# Fitting a minibinder to a nuclear transport factor 2 family protein

How does a small protein hold on to a surface crowded with charges? This site, on a bacterial nuclear transport factor 2 family protein, mixes arginines, lysines and carboxylates with a few aromatic and aliphatic groups. A binder must cover nonpolar surface while compensating the polar groups it takes away from water.

Target sequence: MDLRELEAIKRLKYQYLRCLDQKRWEEIATCFTEDATCSYSGGRYAFSGRAAIVDFLRKAMGAPSFHSSHRVHHPEIDFTSPTSAVGVWALEDVVIETRAQITIRGAAWYRDEYVKQDGVWRIRSTGYERTYEEHESRKDRPGLRLTASAWEKVD

Starting binder, 93 residues: SEDAEELKKLAKELEKLIKKLKKAIEASGDDVDEKLHLIFEIGDKDGDGDLELRVEIFFSEEDEDDYSDEENELIDQIIDVKHKLMRVQARMR

Modelled complex:
Amino acid sequence: MDLRELEAIKRLKYQYLRCLDQKRWEEIATCFTEDATCSYSGGRYAFSGRAAIVDFLRKAMGAPSFHSSHRVHHPEIDFTSPTSAVGVWALEDVVIETRAQITIRGAAWYRDEYVKQDGVWRIRSTGYERTYEEHESRKDRPGLRLTASAWEKVD
Amino acid sequence: SEDAEELKKLAKELEKLIKKLKKAIEASGDDVDEKLHLIFEIGDKDGDGDLELRVEIFFSEEDEDDYSDEENELIDQIIDVKHKLMRVQARMR
């Protein structure tokens, strides 16, 4: 096992998740192969093609009222050839939607496929299934305030 | 039960509001999928006879200023009904 290639795949996944949370839609496109596929929320959102995936992510997560934090842990990454690999990642995430006044927390497992193209690792396939997901009304917690946001003015 | 009837009533109200919002967006010449991501699912997930509702509303890259007054009013009503629904679901568990 080549540890440099392993770390490169980890960096790719971290970049993908950072771009999600930072709303970097042009940069996130570079994480995918052109023919990539996704299957989010157990297949509820499934798309084929890099452009379709990025378009979905931008529309679903791009609003200034949408705030997310995606954290992944303890990956199991297996090389299937010198230029291909699969990965399983634990996900823990938080979403705060300030217009809808909802906090969503949950855990899931990503199952990814990676390929190396012209010396660069990219996501060929990504998707996750939830272990659990909780929705909480922010309206029912009058002492809860969002006091900082990168995307919108807060009171 | 009273909670089960309230849940059914709120679900019907929500469905009507969602239809109105989609029509308003289309009447403005906009694509619904460009402005909203909506999940509205009713099911008996555990097979135990209890209805489970999943309602999620997310706004595409737009903010309040990018929706018409009619659209914003409908969105606010949908959010209000969703929170009432969440309270009923919490009581039933």

All structures and binding outcomes here are computed predictions, with no experimental measurements behind them.

The binder initially meets the target through two strands, nearby loops and its second helix. Each variant makes swaps in the baseline, the best binder so far, and is compared with it.

## E34K, E56K and I79Q

The predicted grip of this variant loosens sharply. In the baseline, loop residue Glu34 pairs with target Lys59, strand residue Glu56 lies against target His135, and helical Ile79 covers target Arg99 and Ala100. Lys34 could repel its former partner, but the variant cannot be placed reliably, so the cause is uncertain. The baseline stays.

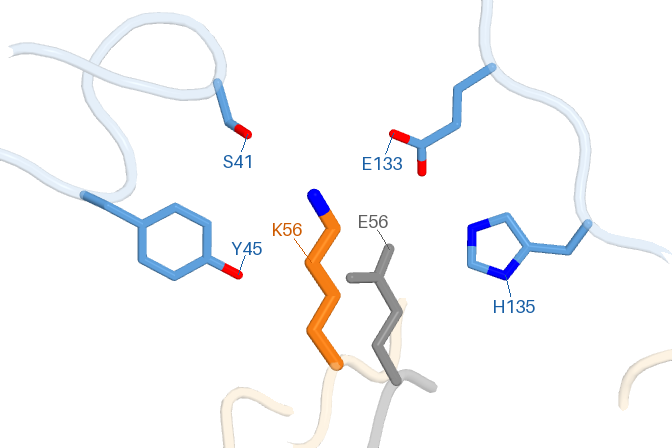
E56K near target Tyr45, Glu133 and His135, with the old side chain gray, the new one orange and target residues blue. Each close-up shows one of several predicted models, with close polar atoms joined by dashes; the description keeps to bonds found in a majority of the models.

## F58Y, F59Y and M86F

What these swaps do, basically, is reduce predicted binding. On the second strand, Phe58 contacts target Phe66, Glu97 and Ile104, whereas Tyr58 only grazes target Tyr45 and Ala60. Loop residue 59 loses target Arg99, and helical residue 86 loses target Glu136 and Ser137. The added hydroxyls and the rigid ring may fit poorly, and none is kept.

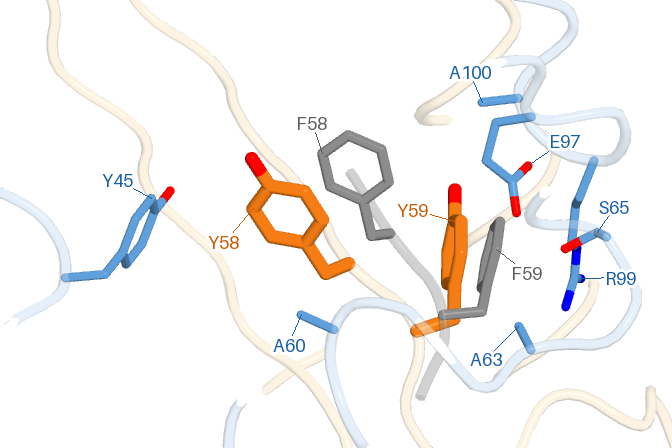
F58Y and F59Y with target Tyr45, Ala60, Glu97 and Arg99.

## I75L

The I75L variant, set against the baseline, is a stronger predicted binder. Both isomers rest against target Arg99 from the second helix. Elsewhere, binder Phe58 trades target Phe66 for Tyr45 and Ala60, and binder Phe59 gains target Ala100, suggesting that the altered branching reseats the interface. Leu75 enters the baseline.

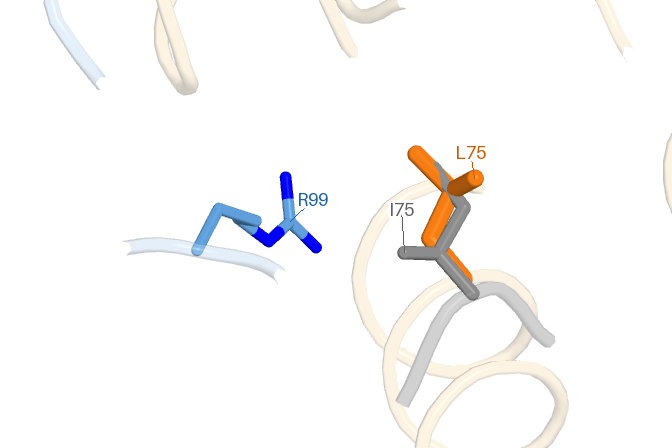
I75L beside target Arg99.

## E41D, F58A, E64Y and D76L

Following these swaps, the binder is expected to bind much more weakly. Ala58 lacks the ring that covered target Tyr45 and Ala60, and the shorter Asp41 loses a marginal contact with target Arg44. Tyr64 spreads over the target's Ala63 to Ser65 loop, but binder positions 64 and 76 both give up salt bridges to target Arg99. The new contacts apparently cannot repay the losses, and the baseline stands.

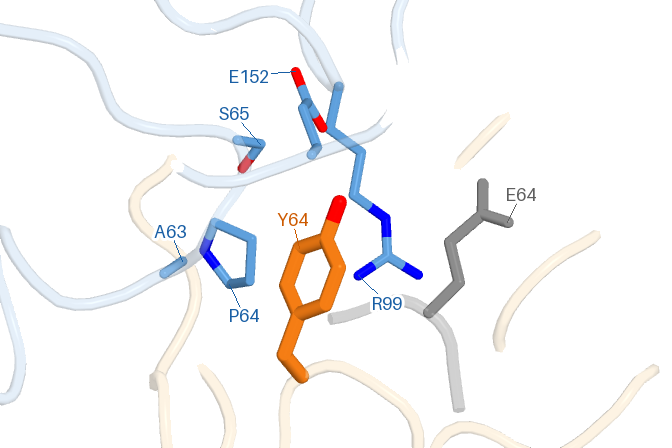
E64Y with target Ala63, Pro64, Ser65 and Arg99, the old binder laid onto the new pose.

## E34F, E64Q, I79S and M86F

This variant looks like a large step backward in predicted binding. It removes the carboxylates that pair with target Lys59 and Arg99, shrinks nonpolar Ile79, and replaces flexible Met86 beside target Ile102. No dependable bound structure emerges to show which change matters, and all are discarded.

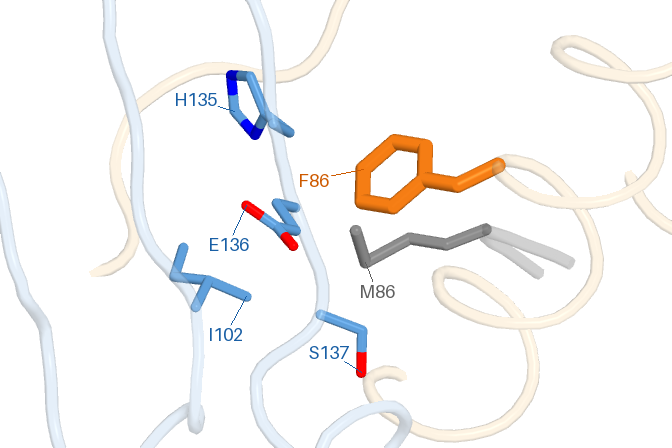
M86F with target Ile102, His135, Glu136 and Ser137.

## I39N, E56D, S60G and D63S

The modelled grip of this variant tightens. On neighboring strands, Asn39 and Asp56 both hydrogen-bond to target Tyr45, to which Ile39 offered only nonpolar contact. In the loop, Gly60 forms backbone-to-backbone hydrogen bonds with target Lys59 and Ala63, while Ser63 eases away from target Pro64. Glycine's small size and flexibility plausibly let the backbones meet, though no swap can be credited alone. All four are carried forward.

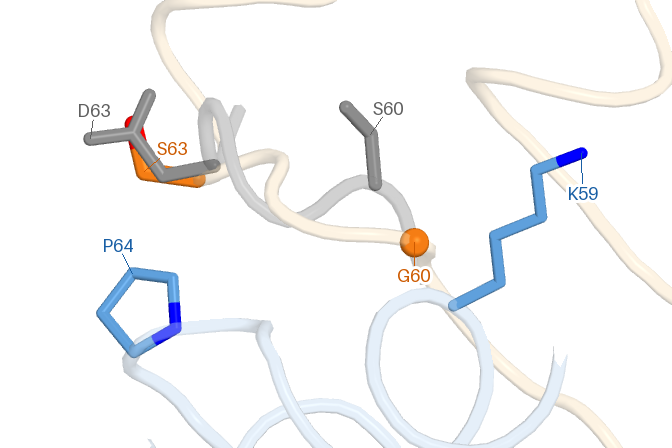
S60G and D63S with target Lys59 and Pro64.

## I18K, E62A and L75I

The net effect of these swaps is to boost predicted binding. The contacts do not explain why: position 18 on the first helix has no steady target partner, loop position 62 still skims target Ala63 and Pro64, and position 75 still touches target Arg99. All three enter the baseline, although this does not show that returning to isoleucine helps by itself.

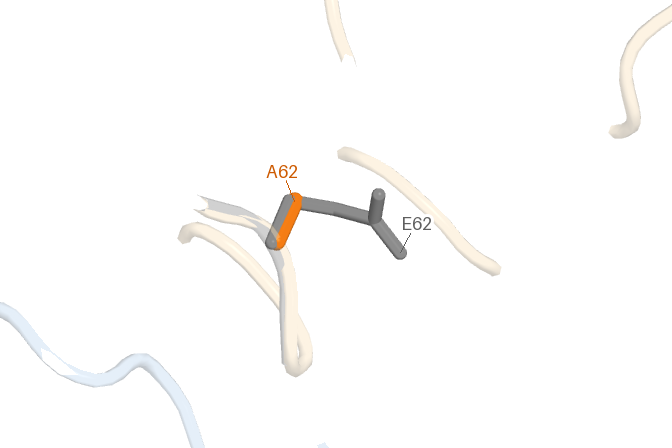
E62A, with no target residue close enough to be drawn.

## A4D, K22E, G60N and E61P

Set against the baseline, this variant is a weaker predicted binder. Positions 4 and 22, on the first helix, do not engage the target. Asn60 touches target Lys59 but loses glycine's backbone hydrogen bonds, and Pro61 forfeits the salt bridge to target Arg58. A stiffer, reshaped loop is a likely cause. The swaps are dropped.

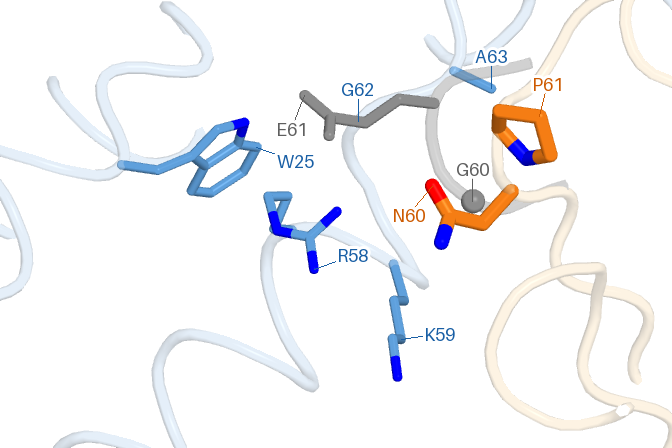
G60N and E61P with target Arg58, Lys59, Gly62 and Ala63.

## R54Q, F58E, E61M and M86I

Following these swaps, computed binding is weaker. Gln54 loses the salt bridge to target Glu133, and Met61 touches target Arg58 without pairing charges. Glu58 keeps target Ala60 but loses Tyr45 and Phe56, aromatic neighbors that probably suit a ring better than a carboxylate. Ile86 also loses target Ile102 and Glu136. The baseline remains.

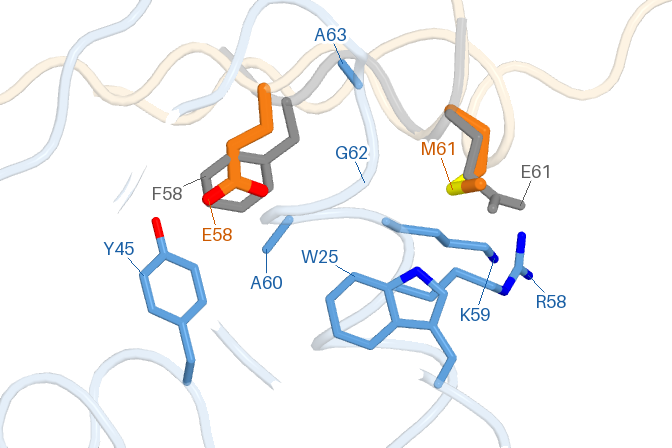
E61M and F58E with target Tyr45, Arg58, Ala60 and Gly62.

## D76S

Honestly, D76S looks like a wash in the prediction. Helical Asp76 forms a salt bridge with target Arg99, while serine makes no lasting target contact. That bridge seems dispensable, perhaps because other binder residues already surround the arginine. With nothing clearly gained, Asp76 stays.

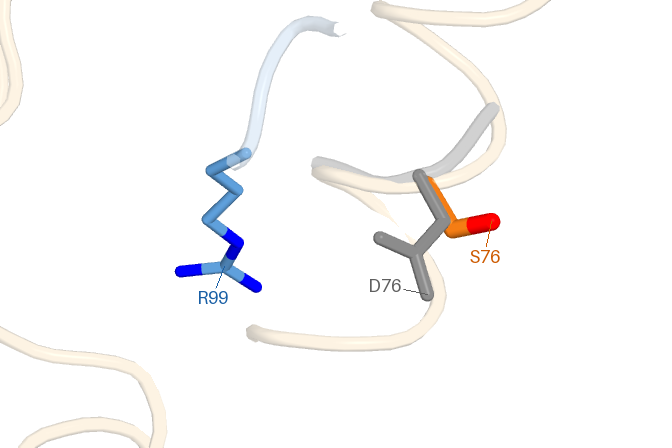
D76S beside target Arg99.

## F59D, A62R, D76P and H83F

The predicted grip of this variant loosens greatly. Baseline His83 hydrogen-bonds to target Ser137 and the backbone of target Ala100, which a phenyl ring cannot do. Asp59 could repel target Glu97, Pro76 could distort the second helix, and Arg62 adds bulk and charge to the loop. Without a trustworthy bound structure, these remain possible causes only. None is retained.

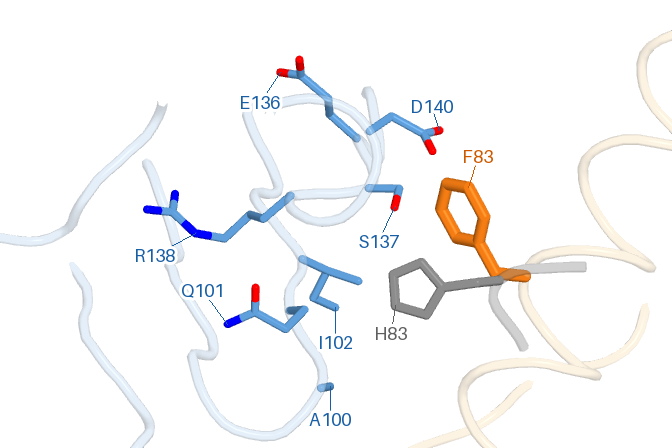
H83F with target Ala100, Gln101, Ile102 and Ser137, the variant laid onto the earlier design's pose.

## E34Q, F59N, E64Y and D76I

What these swaps do is cut predicted binding severely. They remove the charge with which Glu34 pairs to target Arg58 and Lys59, and alter three binder side chains around target Arg99. The resulting placement is too uncertain to assign new contacts, and the baseline holds.

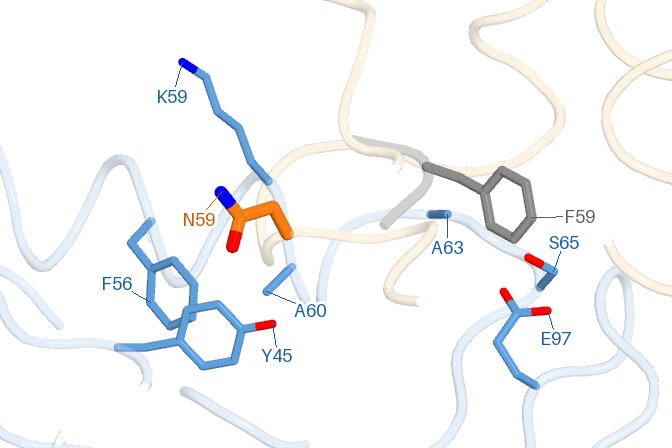
F59N with target Lys59, Ala63, Ser65 and Glu97, the variant laid onto the earlier design's pose.

## F59S

The F59S variant, compared with the baseline, is a weaker predicted binder. Phe59 lies against target Glu97 and Arg99, whereas serine merely brushes target Lys59 and Ala63. Charged residues also have hydrocarbon stems, and this single swap suggests that covering them with a ring is valuable. Phe59 stays.

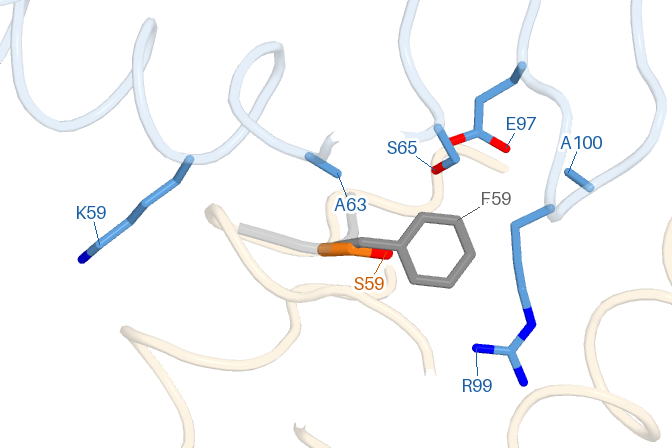
F59S with target Lys59, Ala63, Glu97 and Arg99.

## N39D, E61W and D76L

Following these swaps, the binder is predicted to bind far more weakly. Asp39 preserves the hydrogen bond to target Tyr45, but Trp61 loses the salt bridge to target Arg58, and Leu76 leaves target Arg99. Bridges from binder Glu41 and Arg54 to target Arg44 and Glu133 also disappear. Since D76S is tolerated, losing the Asp76 bridge alone is an unlikely explanation. The baseline is unchanged.

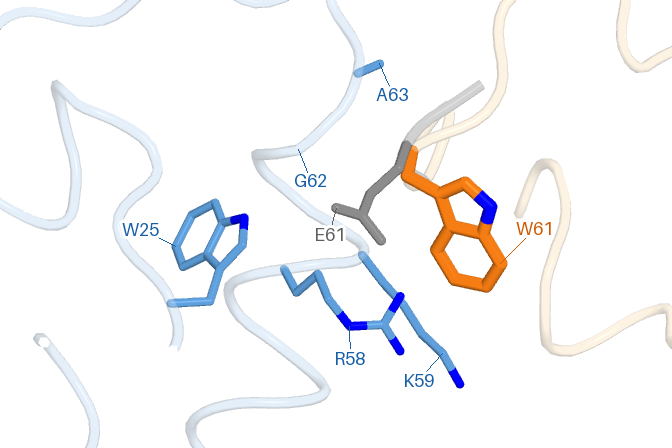
E61W with target Trp25, Arg58, Lys59 and Gly62.

## F40I, G49K and Y67F

In predicted binding, this variant looks like a draw. Strand position 40 and loop position 49 have no steady target partner before or after, and Phe67 loses only a glancing contact with target Arg99. These apparently peripheral swaps are not adopted.

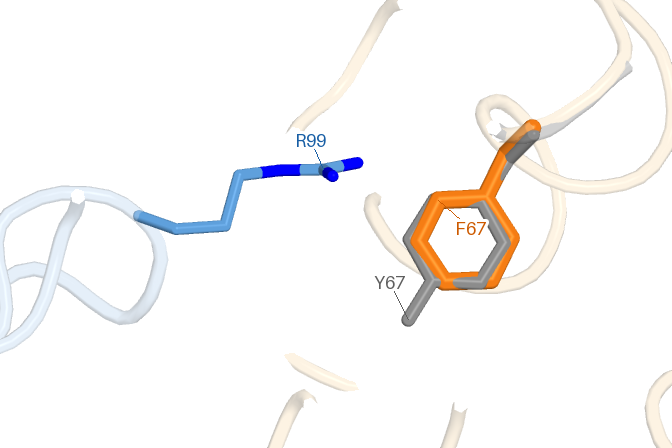
Y67F near target Arg99.

## What this target wants from a binder

The best design carries I18K, I39N, E56D, S60G, E62A and D63S. It has a confidently modelled interface and is predicted to bind far better than the starting binder.

Final sequence: SEDAEELKKLAKELEKLKKKLKKAIEASGDDVDEKLHLNFEIGDKDGDGDLELRVDIFFGEASEDDYSDEENELIDQIIDVKHKLMRVQARMR

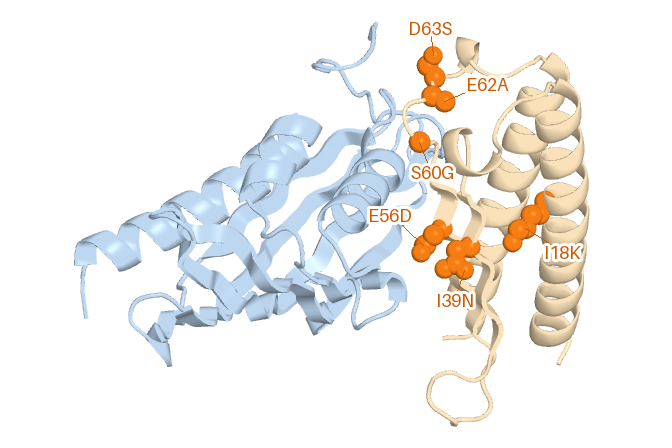
The final complex, with the target pale blue, the binder pale orange and side chains that differ from the start as orange spheres.

The predictions favor phenylalanine at binder position 58, against target Tyr45, Phe56 and Ala60, and at position 59, against target Glu97 and Arg99. Every variant replacing either fares worse, though only Phe59 is tested alone. As a group, they also favor short hydrogen-bonding side chains at 39 and 56, facing target Tyr45, with glycine at 60 for backbone pairing.

Around this center, the favored design keeps binder Glu34 and Glu61 by the target's Arg58 and Lys59 patch, and binder Arg54 opposite target Glu133. Its second helix supplies aliphatic residues at 75 and 79, hydrogen-bonding His83 and flexible Met86. Support for these comes mostly from combined swaps, while the Asp76 salt bridge appears optional. The predictions argue against shrinking the central rings or making them polar, stiffening the glycine loop, and removing several charge pairs at once.